Q: What is the starting design, and what is its target?

A: It is an antibody Fv against a PIN domain-containing protein from Bacteroidota.

Target sequence: MKQVLFDTNIILDIALNRKPFFDLSAKLFELIDRKKIKAHVTASTITDIYYIAKKDRGNEIAIQFILNLLEIVEVLGVDKNVIIAAINMELNDFEDAVQVSAARSNEIATIITRNKPDFTKSGLDVFTPAEFIESLK

Starting design: VH: EVQLVESGGGLVQPGGSLRLSCAASGYNFRNYRMNWVRQAPGKGLEWMGWISVSRGIAIYADSVKGRFTFSLDTSKSTAYLQMNSLRAEDTAVYYCARSGLLLPLAYWGQGTLVTVSS VL: DIQMTQSPSSLSASVGDRVTITCKASQNIYDLLAWYQQKPGKAPKALIYSADNLESGVPYRFSGSGSGTDFTLTISSLQPEDFATYYCQQNLNFLFTFGQGTKVEIK

This is the structural model for those sequences.
Amino acid sequence: MKQVLFDTNIILDIALNRKPFFDLSAKLFELIDRKKIKAHVTASTITDIYYIAKKDRGNEIAIQFILNLLEIVEVLGVDKNVIIAAINMELNDFEDAVQVSAARSNEIATIITRNKPDFTKSGLDVFTPAEFIESLK
Amino acid sequence: EVQLVESGGGLVQPGGSLRLSCAASGYNFRNYRMNWVRQAPGKGLEWMGWISVSRGIAIYADSVKGRFTFSLDTSKSTAYLQMNSLRAEDTAVYYCARSGLLLPLAYWGQGTLVTVSS
Amino acid sequence: DIQMTQSPSSLSASVGDRVTITCKASQNIYDLLAWYQQKPGKAPKALIYSADNLESGVPYRFSGSGSGTDFTLTISSLQPEDFATYYCQQNLNFLFTFGQGTKVEIK
Repeated sequence: MKQVLFDTNIILDIALNRKPFFDLSAKLFELIDRKKIKAHVTASTITDIYYIAKKDRGNEIAIQFILNLLEIVEVLGVDKNVIIAAINMELNDFEDAVQVSAARSNEIATIITRNKPDFTKSGLDVFTPAEFIESLK
Repeated sequence: EVQLVESGGGLVQPGGSLRLSCAASGYNFRNYRMNWVRQAPGKGLEWMGWISVSRGIAIYADSVKGRFTFSLDTSKSTAYLQMNSLRAEDTAVYYCARSGLLLPLAYWGQGTLVTVSS
Repeated sequence: DIQMTQSPSSLSASVGDRVTITCKASQNIYDLLAWYQQKPGKAPKALIYSADNLESGVPYRFSGSGSGTDFTLTISSLQPEDFATYYCQQNLNFLFTFGQGTKVEIK
């Protein structure tokens, strides 16, 4: 079973029903059902999802979505060492660096994202949702 | 493939008790909530509640609170519905249905018939 | 409790017809609405979730629309296998409710 990190936008595409990306994110979650992947998000991704979903639909709906998500994905911790490693990365976005650092510290070598250029210097195997789904065929 | 199989239905007297089982396979049982839904003959669907395997908590619809209890045996990947103080209006086909991320009733069992009659 | 009211309760239609079923919620449920199809003697089958997203394997002649309190299921060209009962269901706040159902029959 392949271990992967989902970029925050993969989750937001579902949480906010963002077309046209929704369908591909939904297919990634089917792979979890079929035991093809073990999916992870960072603890910081959870707080980002809460903030954005709360602004759109209120606190109760945001918490409901997160509780549903936590039954399906694993959460990677973000401690001091993860943050220091993220600061030392040469990625343009600090949040992206935190995601990469958390993945590395948990021996997760694959990230799924819509924005591959954001992760080119990550040292991880970087896939779009479509590329990843095709790679399992 | 995800499979849900209900069992334990049958004929029972008013005031009696019955325990239904929902045997699950084809997925990680701990990762998803199990719902119970019933349908009286010729009537619509009625959601009865769910139980979370990972959190061990249950939520019940008002119509069944106090008389019905959800439980689990994770070693058997099985959910249970304990029905007490049964009434004629509890006569229905009882379904278990597994949740998904956005679709609360993603996969359904075949149903089991409970008849409450003198 | 959030009440879900479907219209019509039943309808008769011919193969090839465009069929529209509505569902009204007693309060704002955003897009947290699913549609199910049930044939006699069978368990319900999910068609649409989050108001307008087709479940995998559902034919494209099915579509959903709406948000807030007013929702619509449309079958653009009715096929023989589409004669069934259709239910909407809200999934706000972990306390779910179904509409009463709409039976689609052969004219």

Every structure and binding effect here is computed, not measured. Numbering is sequential along each chain; H: and L: mark the antibody's heavy and light chains, and unprefixed residues are the target's.

Q: How does it sit?

A: On a mostly helical surface. H:Leu101 lies against Phe29, Phe65, Leu69 and Ile72, and heavy-chain arginines pair with Asp33 and Glu71. The light chain reaches Asn17, Lys19, Phe22, Arg57, Ile61 and Gln64.

Q: Is the first candidate, H:N31K/L:Y30N/L:N93G, a stronger binder?

A: No, it is predicted to be much weaker. It gives up the packing of L:Tyr30 on Arg57 and Ile61, and alters L:Asn93, whose backbone hydrogen-bonds to Gln64. H:Asn31 only grazes the target. With no reliable pose, the changes cannot be separated.

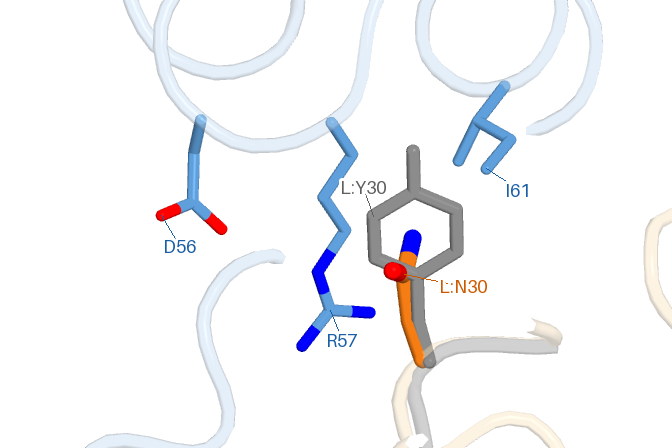
L:Y30N is overlaid on the earlier pose near Asp56, Arg57 and Ile61, with the old side chain gray, the new one orange and target residues blue. Only one of the repeated predictions is pictured each time, with dashes for its possible hydrogen bonds; the text counts only contacts that most of the models share.

Q: Is complex formation favoured or disfavoured by H:N31Y/L:Y30R/L:S56P?

A: Strongly disfavoured, in the prediction. H:Asn31 and L:Ser56 make only glancing contacts, so losing the L:Tyr30 ring is a plausible cause, though the new pose is too uncertain to tell.

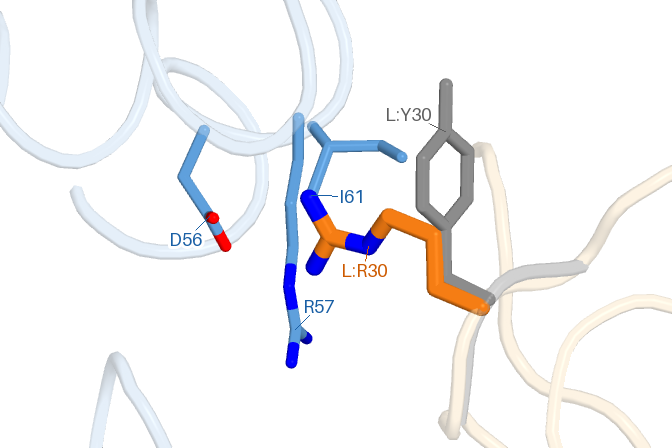
L:Y30R is overlaid on the earlier pose beside Asp56, Arg57 and Ile61.

Q: True or false: H:N28T/H:Y32I strengthens binding.

A: True, predicted binding improves, and this becomes the working design. H:Thr28 hydrogen-bonds to Lys35, which the asparagine hardly reaches, and H:Ser54 gains a bond to Glu71. These may outweigh the cost in CDR-H1, where H:Ile32 lacks the tyrosine's contacts with Asp33 and Ile72.

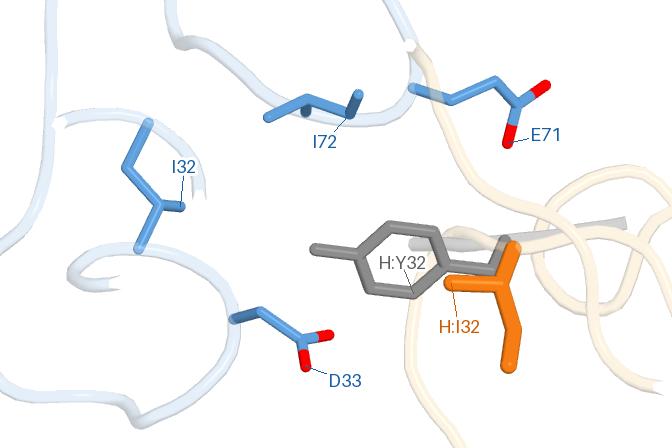
H:Y32I is shown with the target's Asp33, Glu71 and Ile72.

Q: What verdict would you give L:N53F/L:F94W?

A: Very unfavourable; modelled binding drops sharply, with no dependable pose. Phenylalanine cannot make the hydrogen bonds from L:Asn53 to Asn17 and Lys19, and tryptophan may be too bulky where L:Phe94 meets Gln64. Either could be responsible.

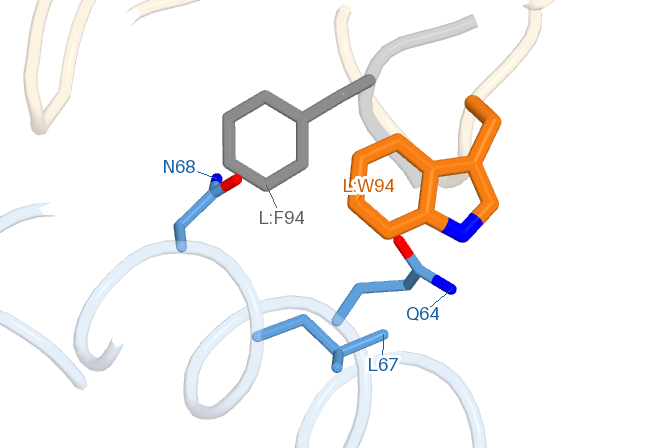
L:F94W is overlaid on the earlier pose near Gln64, Leu67 and Asn68.

Q: Is L:Y30R alone expected to increase affinity?

A: No; a large decrease is expected, and the pose becomes uncertain. In the working design, this CDR-L1 tyrosine packs on Arg57 and Ile61 and hydrogen-bonds to the Arg57 backbone. Arginine removes the ring and probably brings like charges together.

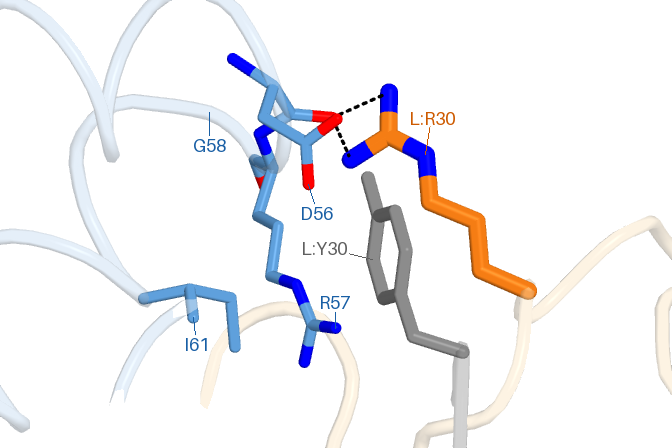
L:Y30R is shown with Asp56, Arg57 and Ile61.

Q: Does H:Y27L/H:T28F/H:S52T make a stronger binder?

A: No, a far weaker one by prediction. It replaces the ring resting on Arg34, removes the hydroxyl bonded to Lys35, and adds a methyl where H:Ser52 bonds to Glu71. No trustworthy pose shows which matters most.

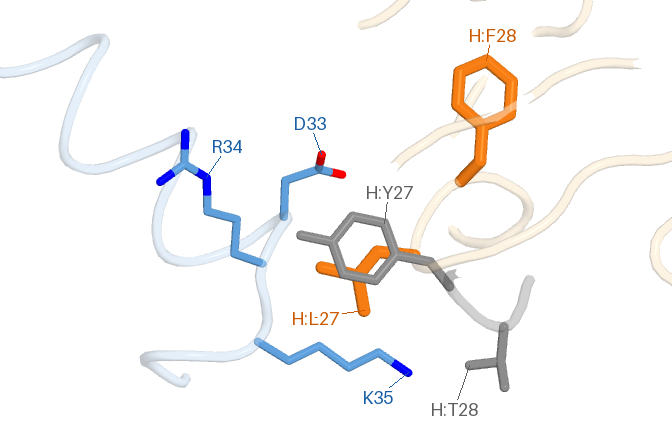
H:Y27L/H:T28F is shown with Asp33, Arg34 and Lys35.

Q: Is the complex favoured or disfavoured by L:Y30N alone?

A: Disfavoured in the model, again without a firm pose. Asparagine is neutral, so repulsion cannot be the whole story here. The common loss seems to be tyrosine's broad contact with Arg57 and Ile61.

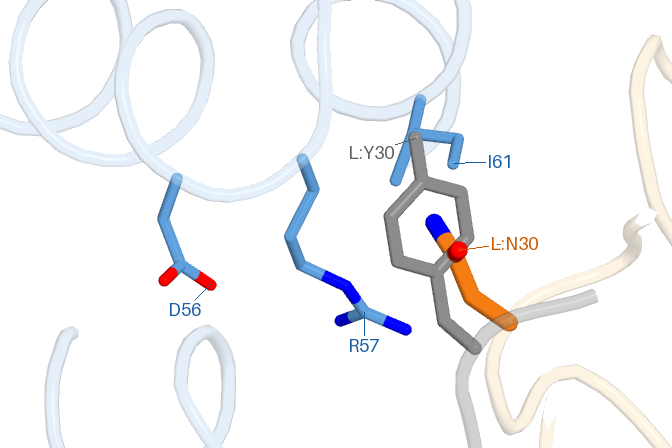
L:Y30N is shown with Asp56, Arg57 and Ile61.

Q: True or false: H:R33T/L:N93V strengthens binding.

A: False; predicted binding gets weaker. Threonine is probably too short for the hydrogen bond H:Arg33 makes to Asn68, and valine puts a nonpolar group where L:Asn93 meets Glu60. The pose is unresolved, so both explanations are tentative.

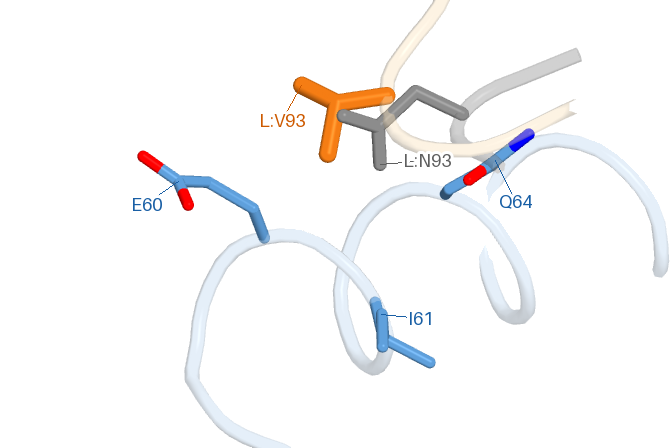
L:N93V is shown with Glu60, Ile61 and Gln64.

Q: What is the verdict on H:L102V?

A: Favourable; computed binding goes up, and the change is kept. This CDR-H3 residue stays against Ile14 but trades Phe22 for Phe65. The shorter, branched side chain may fit this hydrophobic patch more snugly.

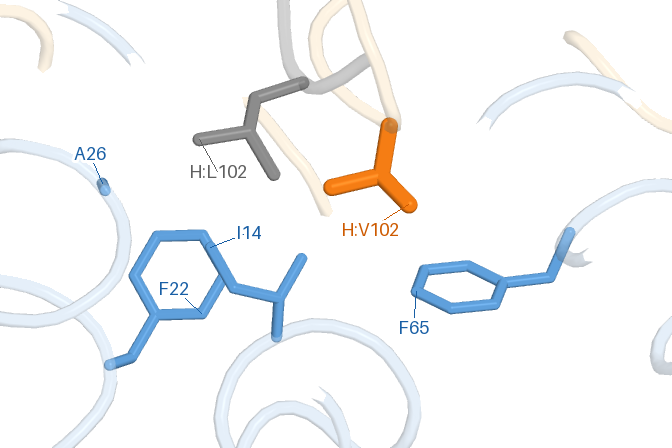
H:L102V is shown with Ile14, Phe22, Ala26 and Phe65.

Q: Is H:N31K/L:D31N/L:F94Y expected to raise affinity?

A: No; a steep fall is expected, with no convincing pose. L:Asp31 bonds to Asn17 and forms a salt bridge with Arg57, which neutral asparagine cannot keep. The added hydroxyl at L:94, near Gln64, Leu67 and Asn68, or the lysine near Glu71 could also contribute.

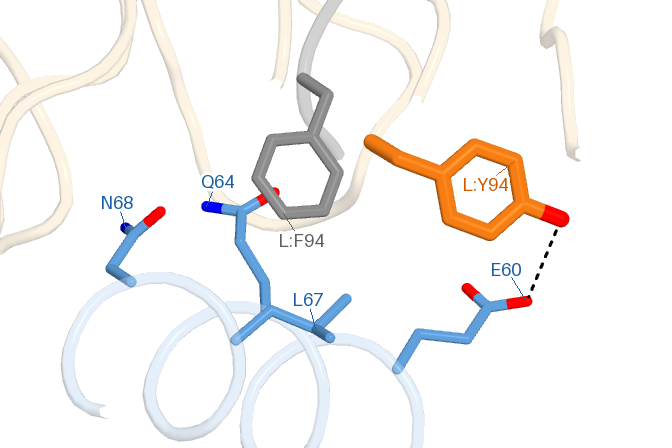
L:F94Y is shown with Glu60, Gln64, Leu67 and Asn68.

Q: Is the H:I32R/H:R33S/L:L92V candidate a stronger binder?

A: Yes, it is predicted to be stronger and becomes the working design. Where isoleucine makes little contact, H:Arg32 forms a salt bridge with Asp33 and packs on Ile72. H:Ser33 bonds to Glu71 through both side chain and backbone, while H:Arg55 takes over the bond to Asn68. This better match to the acidic residues may offset lost packing at Ile61 by L:Val92 and at Lys35 by H:Thr28.

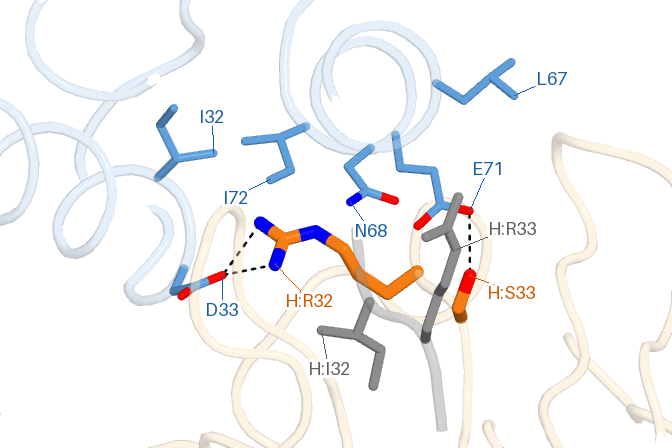
H:I32R/H:R33S is shown with Asp33, Asn68, Glu71 and Ile72.

Q: Does H:S33A/H:S54R/L:Y30P favour or disfavour the complex?

A: It disfavours it, by prediction. H:Arg54 gains a salt bridge with Glu74 and a bond to the Leu70 backbone. However, H:Ala33 loses the hydrogen bonds to Glu71, and L:Pro30 keeps Ile61 but lets go of Arg57. The losses apparently dominate.

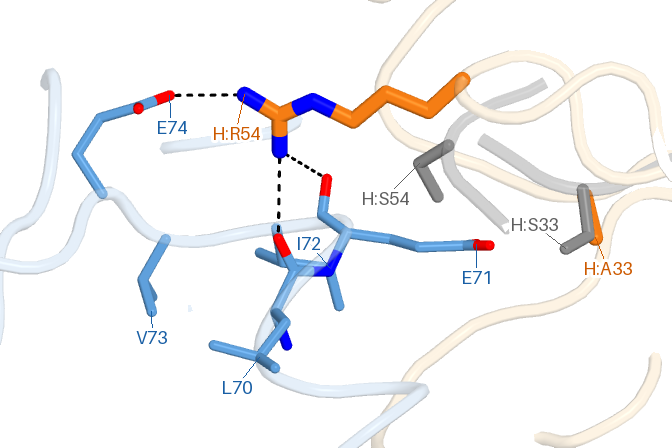
H:S33A/H:S54R is shown with Leu70, Glu71 and Glu74.

Q: True or false: H:N31K/H:L105G strengthens binding.

A: True, modelled binding improves, and both changes carry forward. H:Lys31 reaches Glu74 for a salt bridge that asparagine cannot form. Neither residue at H:105 touches the target steadily, but glycine may let CDR-H3 settle: H:Leu101 gains a backbone bond to Asn68, and H:Val102 shifts from Phe22 to Phe65. H:Arg55 loses its links to Asn68 and Glu71. Neither change can take sole credit.

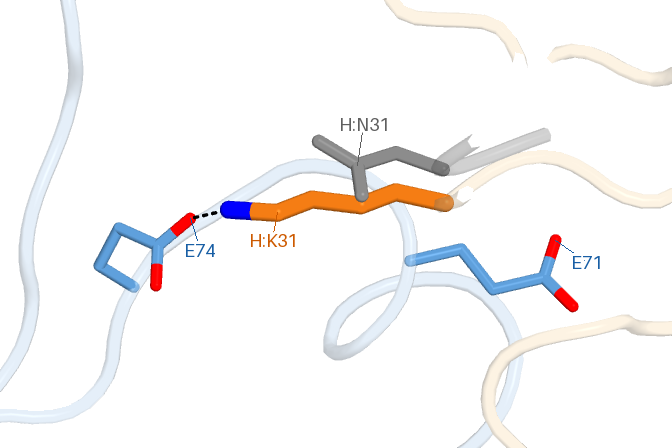
H:N31K is shown with Glu71 and Glu74.

Q: What verdict would you give L:Y49R/L:F94L?

A: Favourable; predicted binding rises, and both are kept. Framework residue L:Arg49 packs on Phe22 as the tyrosine does, while L:Leu94 largely withdraws from Gln64 and Leu67. H:Trp50 and H:Ser54 pick up those two residues, and a like-charge approach between L:Glu55 and Glu30 disappears. Yet the H:Lys31 salt bridge and the L:Asn91 bond to Gln64 are lost, so the contacts only partly explain the gain.

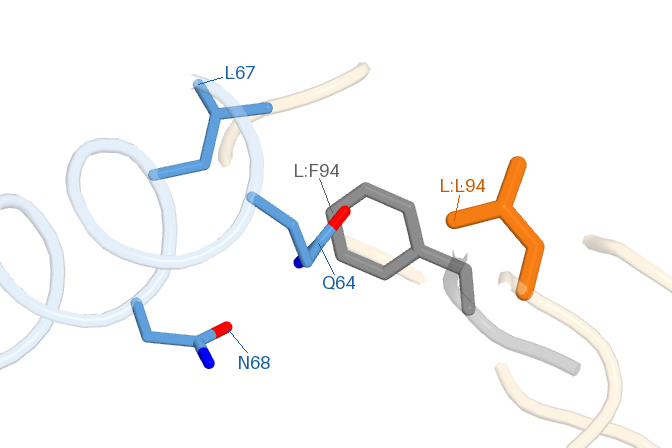
L:F94L is shown with Gln64, Leu67 and Asn68.

Q: Which design is best overall?

A: That last candidate, predicted to bind far better than the start, with a confidently modelled interface. It carries H:N28T/H:N31K/H:Y32R/H:R33S/H:L102V/H:L105G and L:Y49R/L:L92V/L:F94L.

Final design: VH: EVQLVESGGGLVQPGGSLRLSCAASGYTFRKRSMNWVRQAPGKGLEWMGWISVSRGIAIYADSVKGRFTFSLDTSKSTAYLQMNSLRAEDTAVYYCARSGLVLPGAYWGQGTLVTVSS VL: DIQMTQSPSSLSASVGDRVTITCKASQNIYDLLAWYQQKPGKAPKALIRSADNLESGVPYRFSGSGSGTDFTLTISSLQPEDFATYYCQQNVNLLFTFGQGTKVEIK

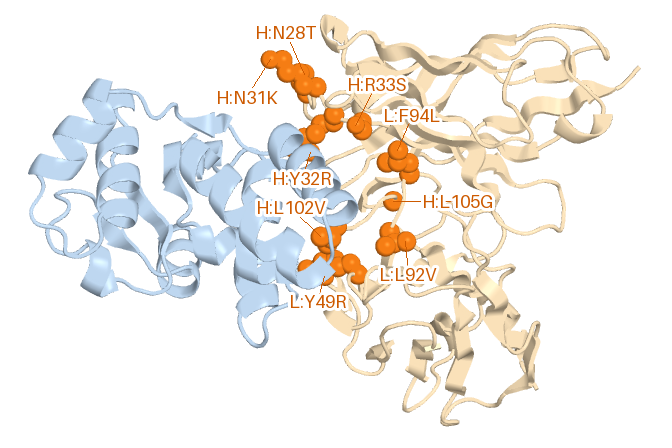
The final complex shows the target in pale blue and the binder in pale orange, with side chains that differ from the start as orange spheres.

Q: What does this target want from a binder?

A: The predictions favour aliphatic side chains at H:101 and H:102 against the patch around Ile14, Phe29 and Phe65, with valine preferred to leucine at H:102. Beside it, they favour arginines at H:32 and H:98 for Asp33, and a serine at H:33 for Glu71. On the light chain, they favour L:Tyr30 against Arg57 and Ile61, acidic L:Asp31 and L:Asp52 facing Arg57 and Lys19, and polar L:Asn53 for Asn17 and Lys19.

The clearest thing to avoid is replacing L:Tyr30. Removing the polar partners at L:31, L:53 or H:33, or enlarging L:94, also looks unfavourable, though that evidence comes only from combined changes.